# Fitting a helical minibinder to a Methylobacterium Hpt domain

A methionine lies at the center of this site on an Hpt domain-containing protein from Methylobacterium, amid a hydrophobic patch rimmed with charges. A 78-residue minibinder covers it with two helices and a loop. All structures and outcomes here are model predictions, plausible but untested by experiment.

Target: MSTPELVNASTIDELADVIGMERLEKLIDRFIASLAEAFPGEGRAAAEVGREAHTFVSMAGMLGCDALSEACRTLEHRVKRGEDIAAPLGEARRARDATHDALVRRRGG

Starting binder, the first lead: MSSAEKFGIELYIFLLEIFDSIKGKKNPDKKQLKKLKKIAKRLKGLFSKTLDDDEYKKEEKIFKRFVDDIEDFLKKLK

Co-folded model of the target and the binder:
Amino acid sequence: MSTPELVNASTIDELADVIGMERLEKLIDRFIASLAEAFPGEGRAAAEVGREAHTFVSMAGMLGCDALSEACRTLEHRVKRGEDIAAPLGEARRARDATHDALVRRRGG
Amino acid sequence: MSSAEKFGIELYIFLLEIFDSIKGKKNPDKKQLKKLKKIAKRLKGLFSKTLDDDEYKKEEKIFKRFVDDIEDFLKKLK
Repeated sequence: MSTPELVNASTIDELADVIGMERLEKLIDRFIASLAEAFPGEGRAAAEVGREAHTFVSMAGMLGCDALSEACRTLEHRVKRGEDIAAPLGEARRARDATHDALVRRRGG
Repeated sequence: MSSAEKFGIELYIFLLEIFDSIKGKKNPDKKQLKKLKKIAKRLKGLFSKTLDDDEYKKEEKIFKRFVDDIEDFLKKLK
């Protein structure tokens, strides 16, 4: 059983091969900016958190940020079912930070 | 418009531009078209996995049509 990757190199490489590095870097920079504002530490209504999780399932998935995409899918699922979200929100925040750091390093390298 | 919507639209436009460029070539690169199709299929699948299908129905349909257009073009190549 494979663990979802922070940044799926195959997905990123496929995008680069098709759209080119300049366009890919533009998308990555936009995504990094979004991560910086994601899931702030203030108490927020569960519905707000769920909408944000929904957004990041797709954005992260498009770039192959599979760990974050899966963490957000779990979070969204918990919100829609009216379940406790403390644990999956914590996981989403950790994935956000790890993904951000991985992308910044990849962008710089 | 949300950051996710802007991001998805921007990526889609990039893919469309690449598809149009390939179609305009004297000898369109089948290998590049298959790579483009693979990306389009993954994006279609991503939008179909949501818990709220109505919110992503339009996006899923756009990528489904995009996949179909690429497949139709591939069938026309020798």

## The hydrophobic patch and its rim

The first candidate, L11A, shortens a leucine in the binder's helix 1 that rests on target Leu27 and Met62. It is predicted to be the weaker binder, so the current lead stays. Ala11 still reaches both residues, but binder Phe7 and Leu46 lose Met62. The smaller side chain probably leaves the patch underfilled.

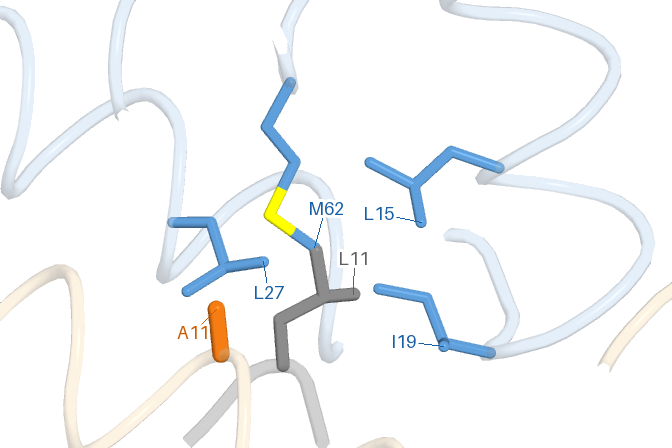
L11A near target Leu15, Ile19, Leu27 and Met62, with the old side chain gray, the new one orange and the target blue. The close-ups each come from a single predicted structure, whose polar contacts are dashed; the discussion ignores those that don't recur across predictions.

K38R replaces a helix 2 lysine that forms a salt bridge with target Glu14. The model rates it about equal to the current lead, which is kept. Arginine makes the same bridge, so either positive side chain seems to serve.

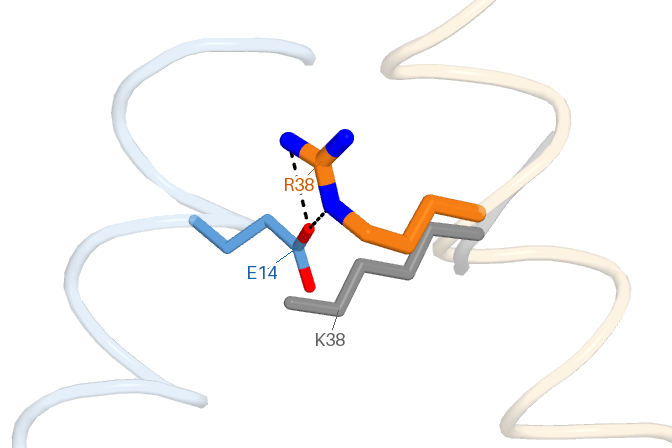
K38R beside target Glu14.

T50S trims a helix 2 threonine with no steady hold on the target. With this substitution, predicted binding appears unaffected, and it is not adopted. Serine is equally unengaged, so the missing methyl group likely contributed little.

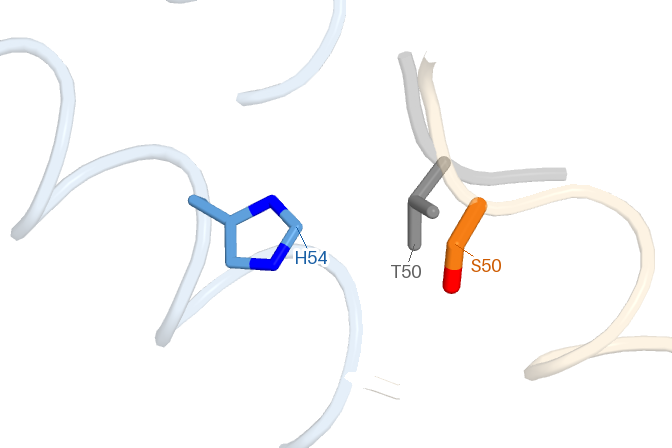
T50S near target His54.

F14Q removes a helix 1 ring that lies across target Ile19, Arg23 and Leu27. Its predicted effect on binding is unfavorable, and Phe14 stays. Glutamine retains only Arg23, and binder Leu11 slips off Leu27. A polar side chain is probably a poor cover for this nonpolar surface.

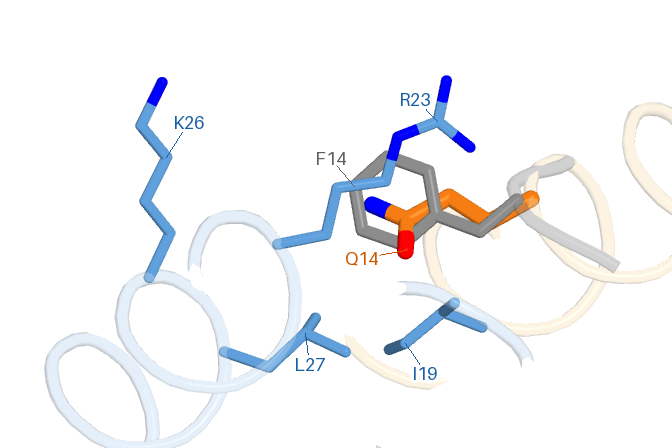
F14Q among target Ile19, Arg23, Lys26 and Leu27.

## The loop and the flanks

D52E lengthens a loop aspartate paired with target Lys80. When you put it into the binder, predicted affinity holds, and the current lead is unchanged. Glu52 finds no steady partner, suggesting that this peripheral salt bridge is worth little.

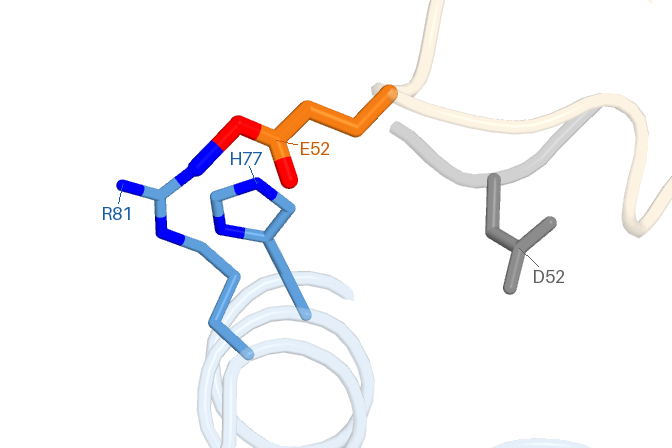
D52E near target His77 and Arg81, with the old binder laid onto the new pose.

In K6Q+K35N+K38V+Y56G, binder Lys6 grazes target Arg30, Lys35 and Lys38 pair with target Asp17 and Glu14, and Tyr56 hydrogen-bonds to target His54. The set would seem to leave predicted affinity lower and is dropped. Both lysine bridges and the tyrosine contact vanish, while binder Arg42 trades its hydrogen bonds to the target backbone for Glu14. These losses plausibly add up, but their shares are unknown.

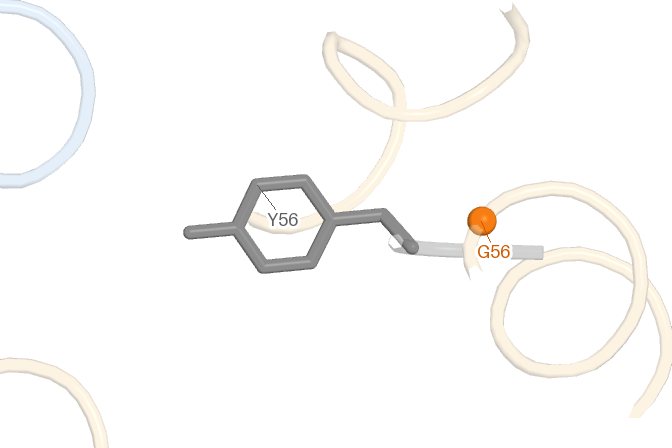
Y56G, with the old binder laid onto the new pose and no target residue close enough to draw.

G8A+I18V+Q32I+K44S spans both helices. Binder Gly8 brushes target Met62, Ile18 leans on target Val18, Gln32 skims that same valine, and Lys44 has no steady contact. This candidate is predicted to be the stronger binder and becomes the current lead.

Ala8 now sits against Met62, and binder Val18 and Leu15 reach target Ile19. Ile32 only grazes target Asp17, and Ser44 stays clear. Closer hydrophobic packing may explain the gain, helped by alanine's preference for helices, but no single substitution can be credited.

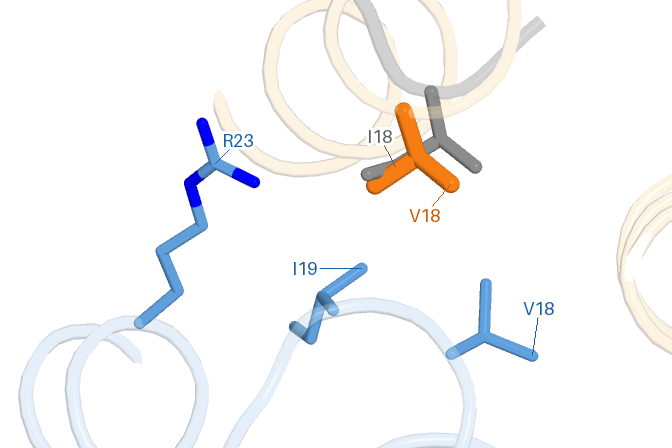
I18V beside target Val18, Ile19 and Arg23.

L51P alters the end of helix 2, where the leucine now lies against target Glu76 and Lys80. Against the current lead it is computed to be equivalent, and it is set aside. Proline loses both contacts, so this packing appears dispensable, although a new bridge from binder Lys49 to target Glu70 may compensate.

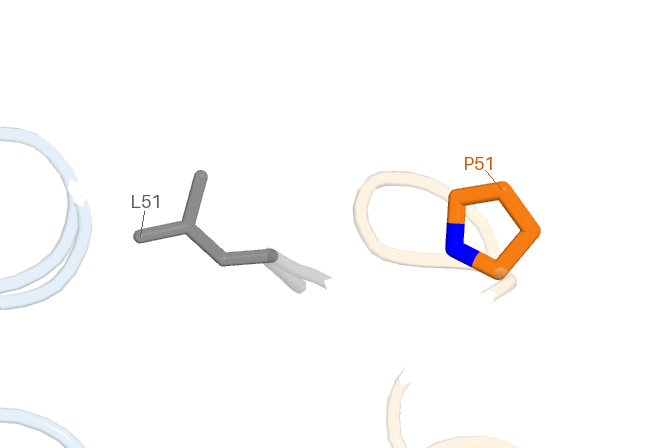
L51P, with the old binder laid onto the new pose and no target residue within drawing range.

## Helix 1 and its neighbors

L11A+F14D+L51P+Y56A changes binder Leu11 and Phe14 on the hydrophobic patch, Leu51 by target Glu76 and Lys80, and Tyr56 on target His54. In their presence, predicted binding appears greatly diminished, and the current lead stands. Asp14 gains a salt bridge to target Arg23 but abandons Ile19 and Leu27, and Ala56 loses His54. The new charge pair probably cannot repay the lost packing, especially as L11A was unfavorable alone.

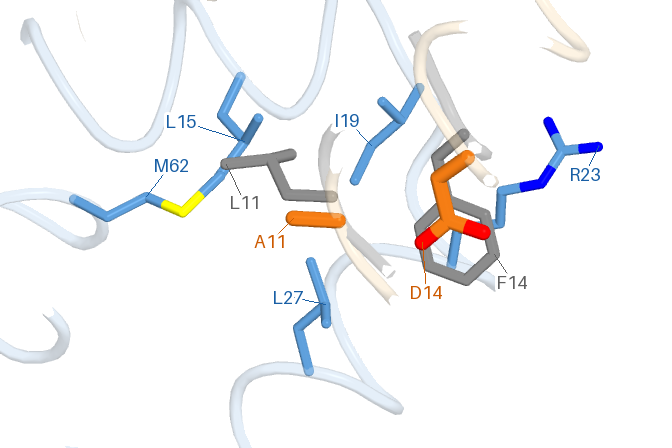
F14D and L11A facing target Leu15, Ile19, Arg23, Leu27 and Met62.

A8V+L11N+E17Q+Y56F involves binder Ala8 on target Met62, Leu11 on Leu27 and Met62, Glu17 paired with target Arg23, and Tyr56 on His54. The predicted effect is strongly unfavorable, so none is kept. Val8 makes only glancing contact, Gln17 loses the bridge, and Phe56 retains His54. Asn11 puts a polar amide against nonpolar side chains, a likely cost that this combination cannot isolate.

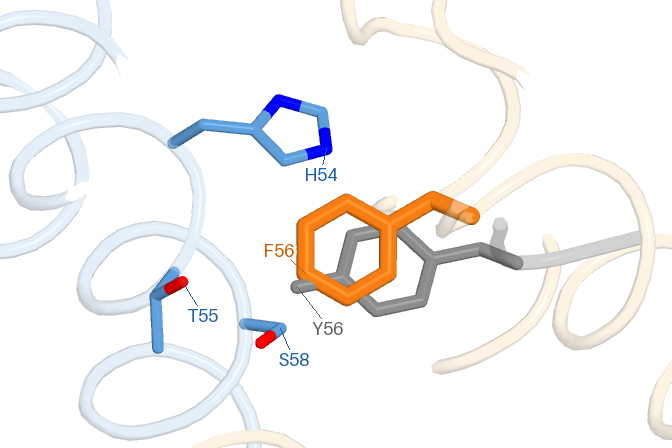
Y56F near target His54, Thr55 and Ser58.

S3A changes a serine near the binder's N-terminus that touches target Met59. With alanine in place, predicted affinity holds steady, and the current lead remains. Ala3 just brushes Met59 and Thr55, so the hydroxyl seems unimportant.

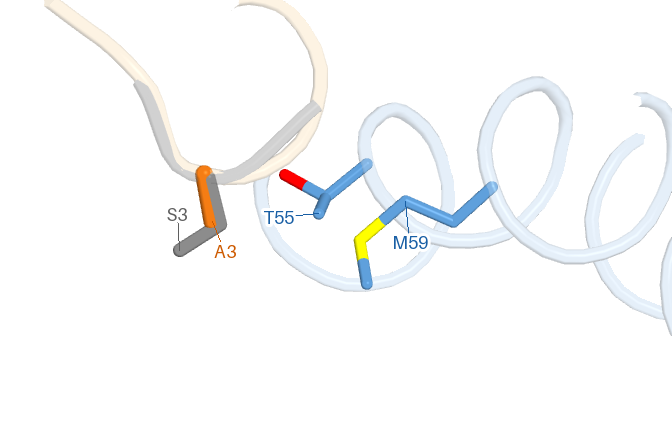
S3A beside target Thr55 and Met59.

F14Y adds a hydroxyl to the binder ring covering target Ile19, Arg23 and Leu27. It would seem to leave predicted affinity where it was, and it is not carried forward. Tyrosine preserves that packing, unlike glutamine or aspartate, which suggests that the ring is what matters.

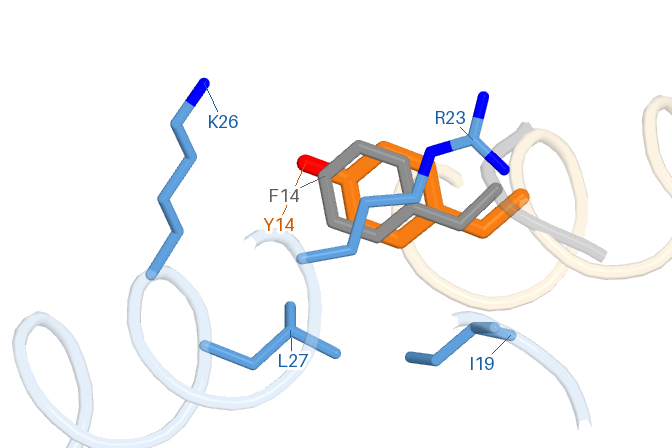
F14Y among target Ile19, Arg23, Lys26 and Leu27.

F7Y+E10D+F47Y+L51A includes binder Phe7, which nests among target Leu27, Phe31, Met59, Met62 and Leu63. Binder Glu10 touches Leu27 and pairs with Arg30, Phe47 meets Met62, and Leu51 lies by Glu76 and Lys80. The candidate is modelled as the weaker binder and is discarded. Both tyrosines keep the old contacts, Asp10 keeps its bridge but loses its packing, and Ala51 disengages. Burying a hydroxyl at position 7 could be costly, though the contacts do not settle the cause.

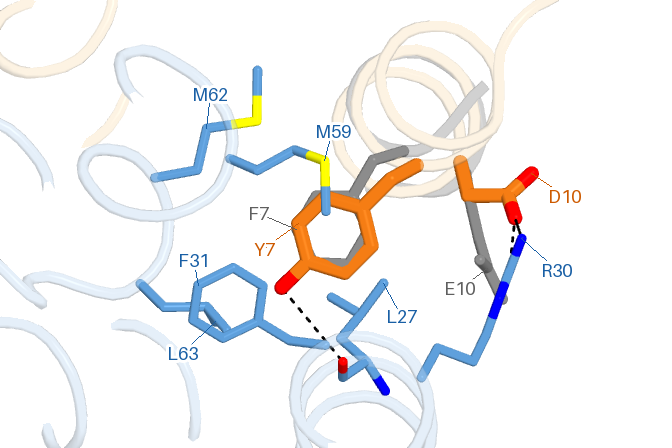
F7Y and E10D near target Leu27, Arg30, Phe31, Met59, Met62 and Leu63.

## The surface around target Gly61 and Met62

L46Y replaces a helix 2 leucine lying over target Gly61 and Met62. The model ranks it above the current lead, and it takes over. Tyr46 rests on Gly61 and hydrogen-bonds to target Ser69 and the backbone of Val57. Glycine's lack of a side chain likely leaves room for the flat ring, whose hydroxyl finds polar partners just beyond.

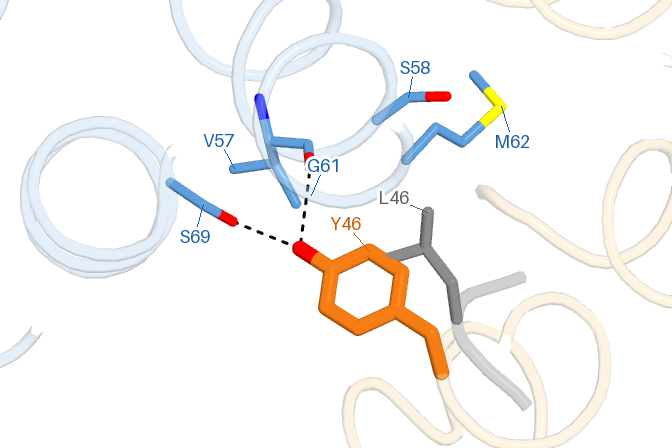
L46Y among target Val57, Ser58, Gly61, Met62 and Ser69.

F7N+L36R+F47K+E55K replaces binder Phe7 in its hydrophobic pocket, Leu36 on target Val18, Phe47 on Ser58 and Met62, and Glu55 against His54. With these present, predicted binding appears sharply reduced, and the current lead is retained. The model cannot place this binder reliably, so new contacts are unknown. Swapping so much nonpolar surface for polar and charged groups is a plausible cause.

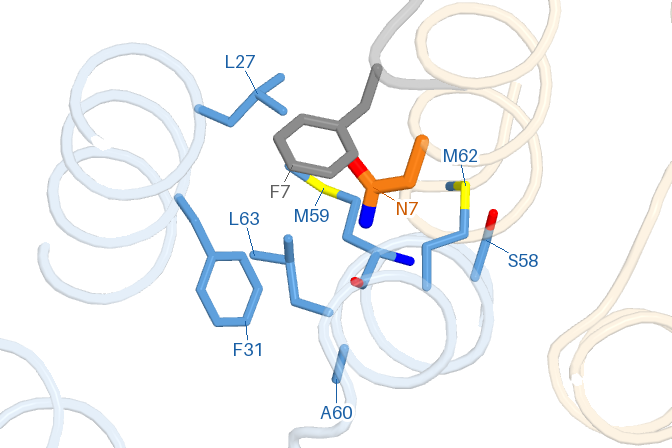
F7N near target Leu27, Phe31, Met59, Met62 and Leu63, with the variant laid onto the earlier pose.

L43Y enlarges another helix 2 leucine that touches target Met62. The computed verdict is strongly unfavorable, and Leu43 stays. Tyr43 keeps Met62 and even hydrogen-bonds to its backbone, but binder Phe7 loses target Phe31. The ring may crowd the center and disturb helix 1, so a new hydrogen bond is no guarantee of improvement.

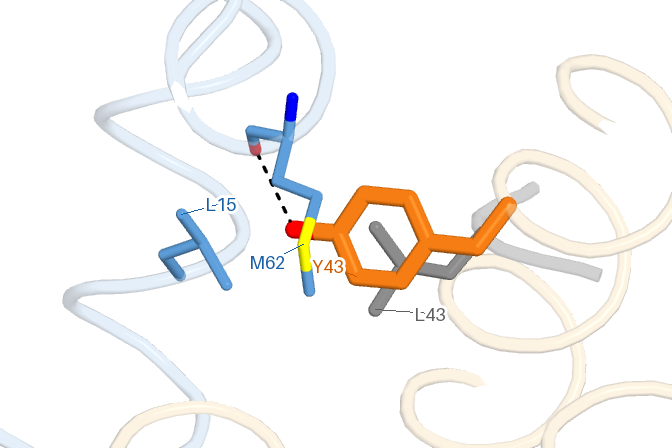
L43Y beside target Leu15 and Met62.

F7Y+E10L+L11R+L51W alters binder Phe7 and Leu11 on the central patch, Glu10 paired with target Arg30, and Leu51, now against target Val57 and Arg73. When these go in, predicted affinity falls steeply, and the candidate is dropped. No trustworthy binding arrangement emerges. Forcing arginine between Leu27 and Met62 is a reasonable suspect, but any of the substitutions could contribute.

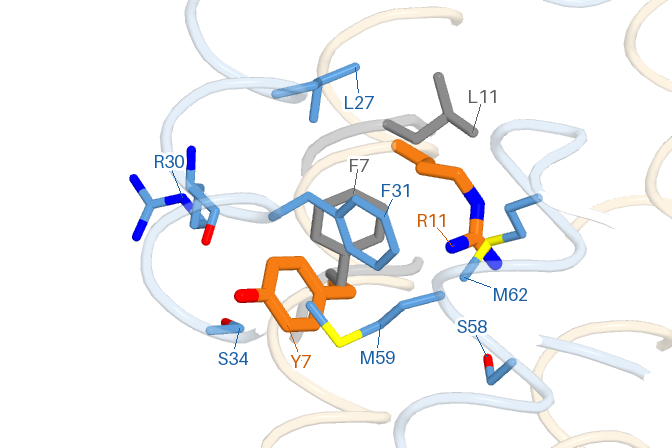
F7Y and L11R near target Leu27, Arg30, Phe31, Met59 and Met62, with the variant laid onto the earlier pose.

A4R+F14Y+R42Q+Y46L changes binder Ala4 on target Thr55, Phe14 on the patch, Arg42 against Thr11 and Glu14, and Tyr46 over Gly61. Together they would seem to leave predicted affinity lower, so the current lead stays. The binder shifts: Arg4 keeps Thr55, Tyr14 loses Leu27, Gln42 gives up the Glu14 bridge, and Leu46 moves to Ser58 without the tyrosine's hydrogen bonds. Undoing L46Y probably accounts for part of the decline.

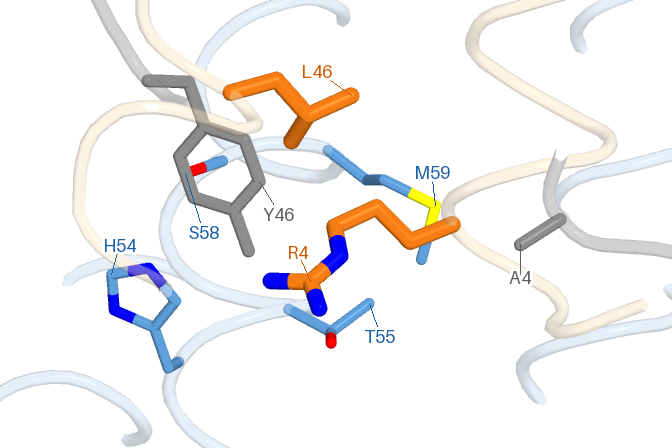
Y46L and A4R near target His54, Thr55, Ser58 and Met59, with the old binder laid onto the new pose.

## What the site asks of a binder

The best design carries G8A+I18V+Q32I+K44S+L46Y. It has a confidently modelled interface and is predicted to bind far better than the starting binder.

Final binder: MSSAEKFAIELYIFLLEVFDSIKGKKNPDKKILKKLKKIAKRLSGYFSKTLDDDEYKKEEKIFKRFVDDIEDFLKKLK

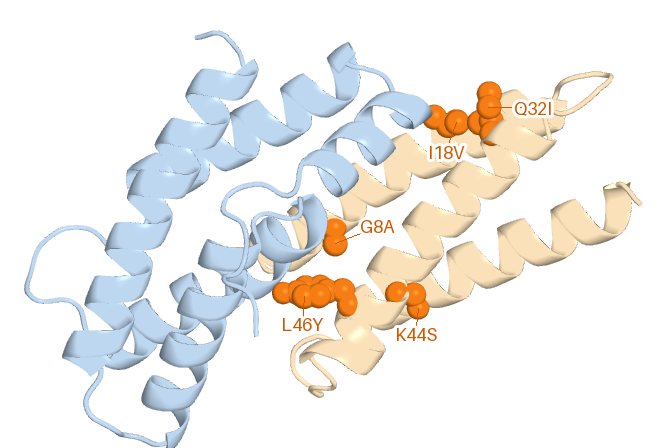
The final complex, with the target pale blue, the binder pale orange and side chains that differ from the start as orange spheres.

The predictions favor close nonpolar packing around target Leu27 and Met62, supplied by binder Phe7, Leu11, Leu43 and Phe47. Position 14 suits an aromatic ring, either phenylalanine or tyrosine, over target Ile19 and Leu27. Position 46 suits tyrosine, which covers target Gly61 and bonds to Val57 and Ser69. Ala8 and Val18 fit the binder's hydrophobic face, though their support comes only from a combined change.

At the rim, the favored design matches charges: binder Glu10 and Glu17 face target Arg30 and Arg23, while Lys35, Lys38 and Arg42 face Asp17 and Glu14. Binder Tyr56 holds target His54. These contacts were removed only in groups, so their individual worth is uncertain. Binder positions 3, 50, 51 and 52 tolerate the single substitutions tried.

The predictions argue against shrinking Leu11, putting a bulky ring at position 43, or replacing the central hydrophobic side chains with polar or charged ones, even when that buys a salt bridge.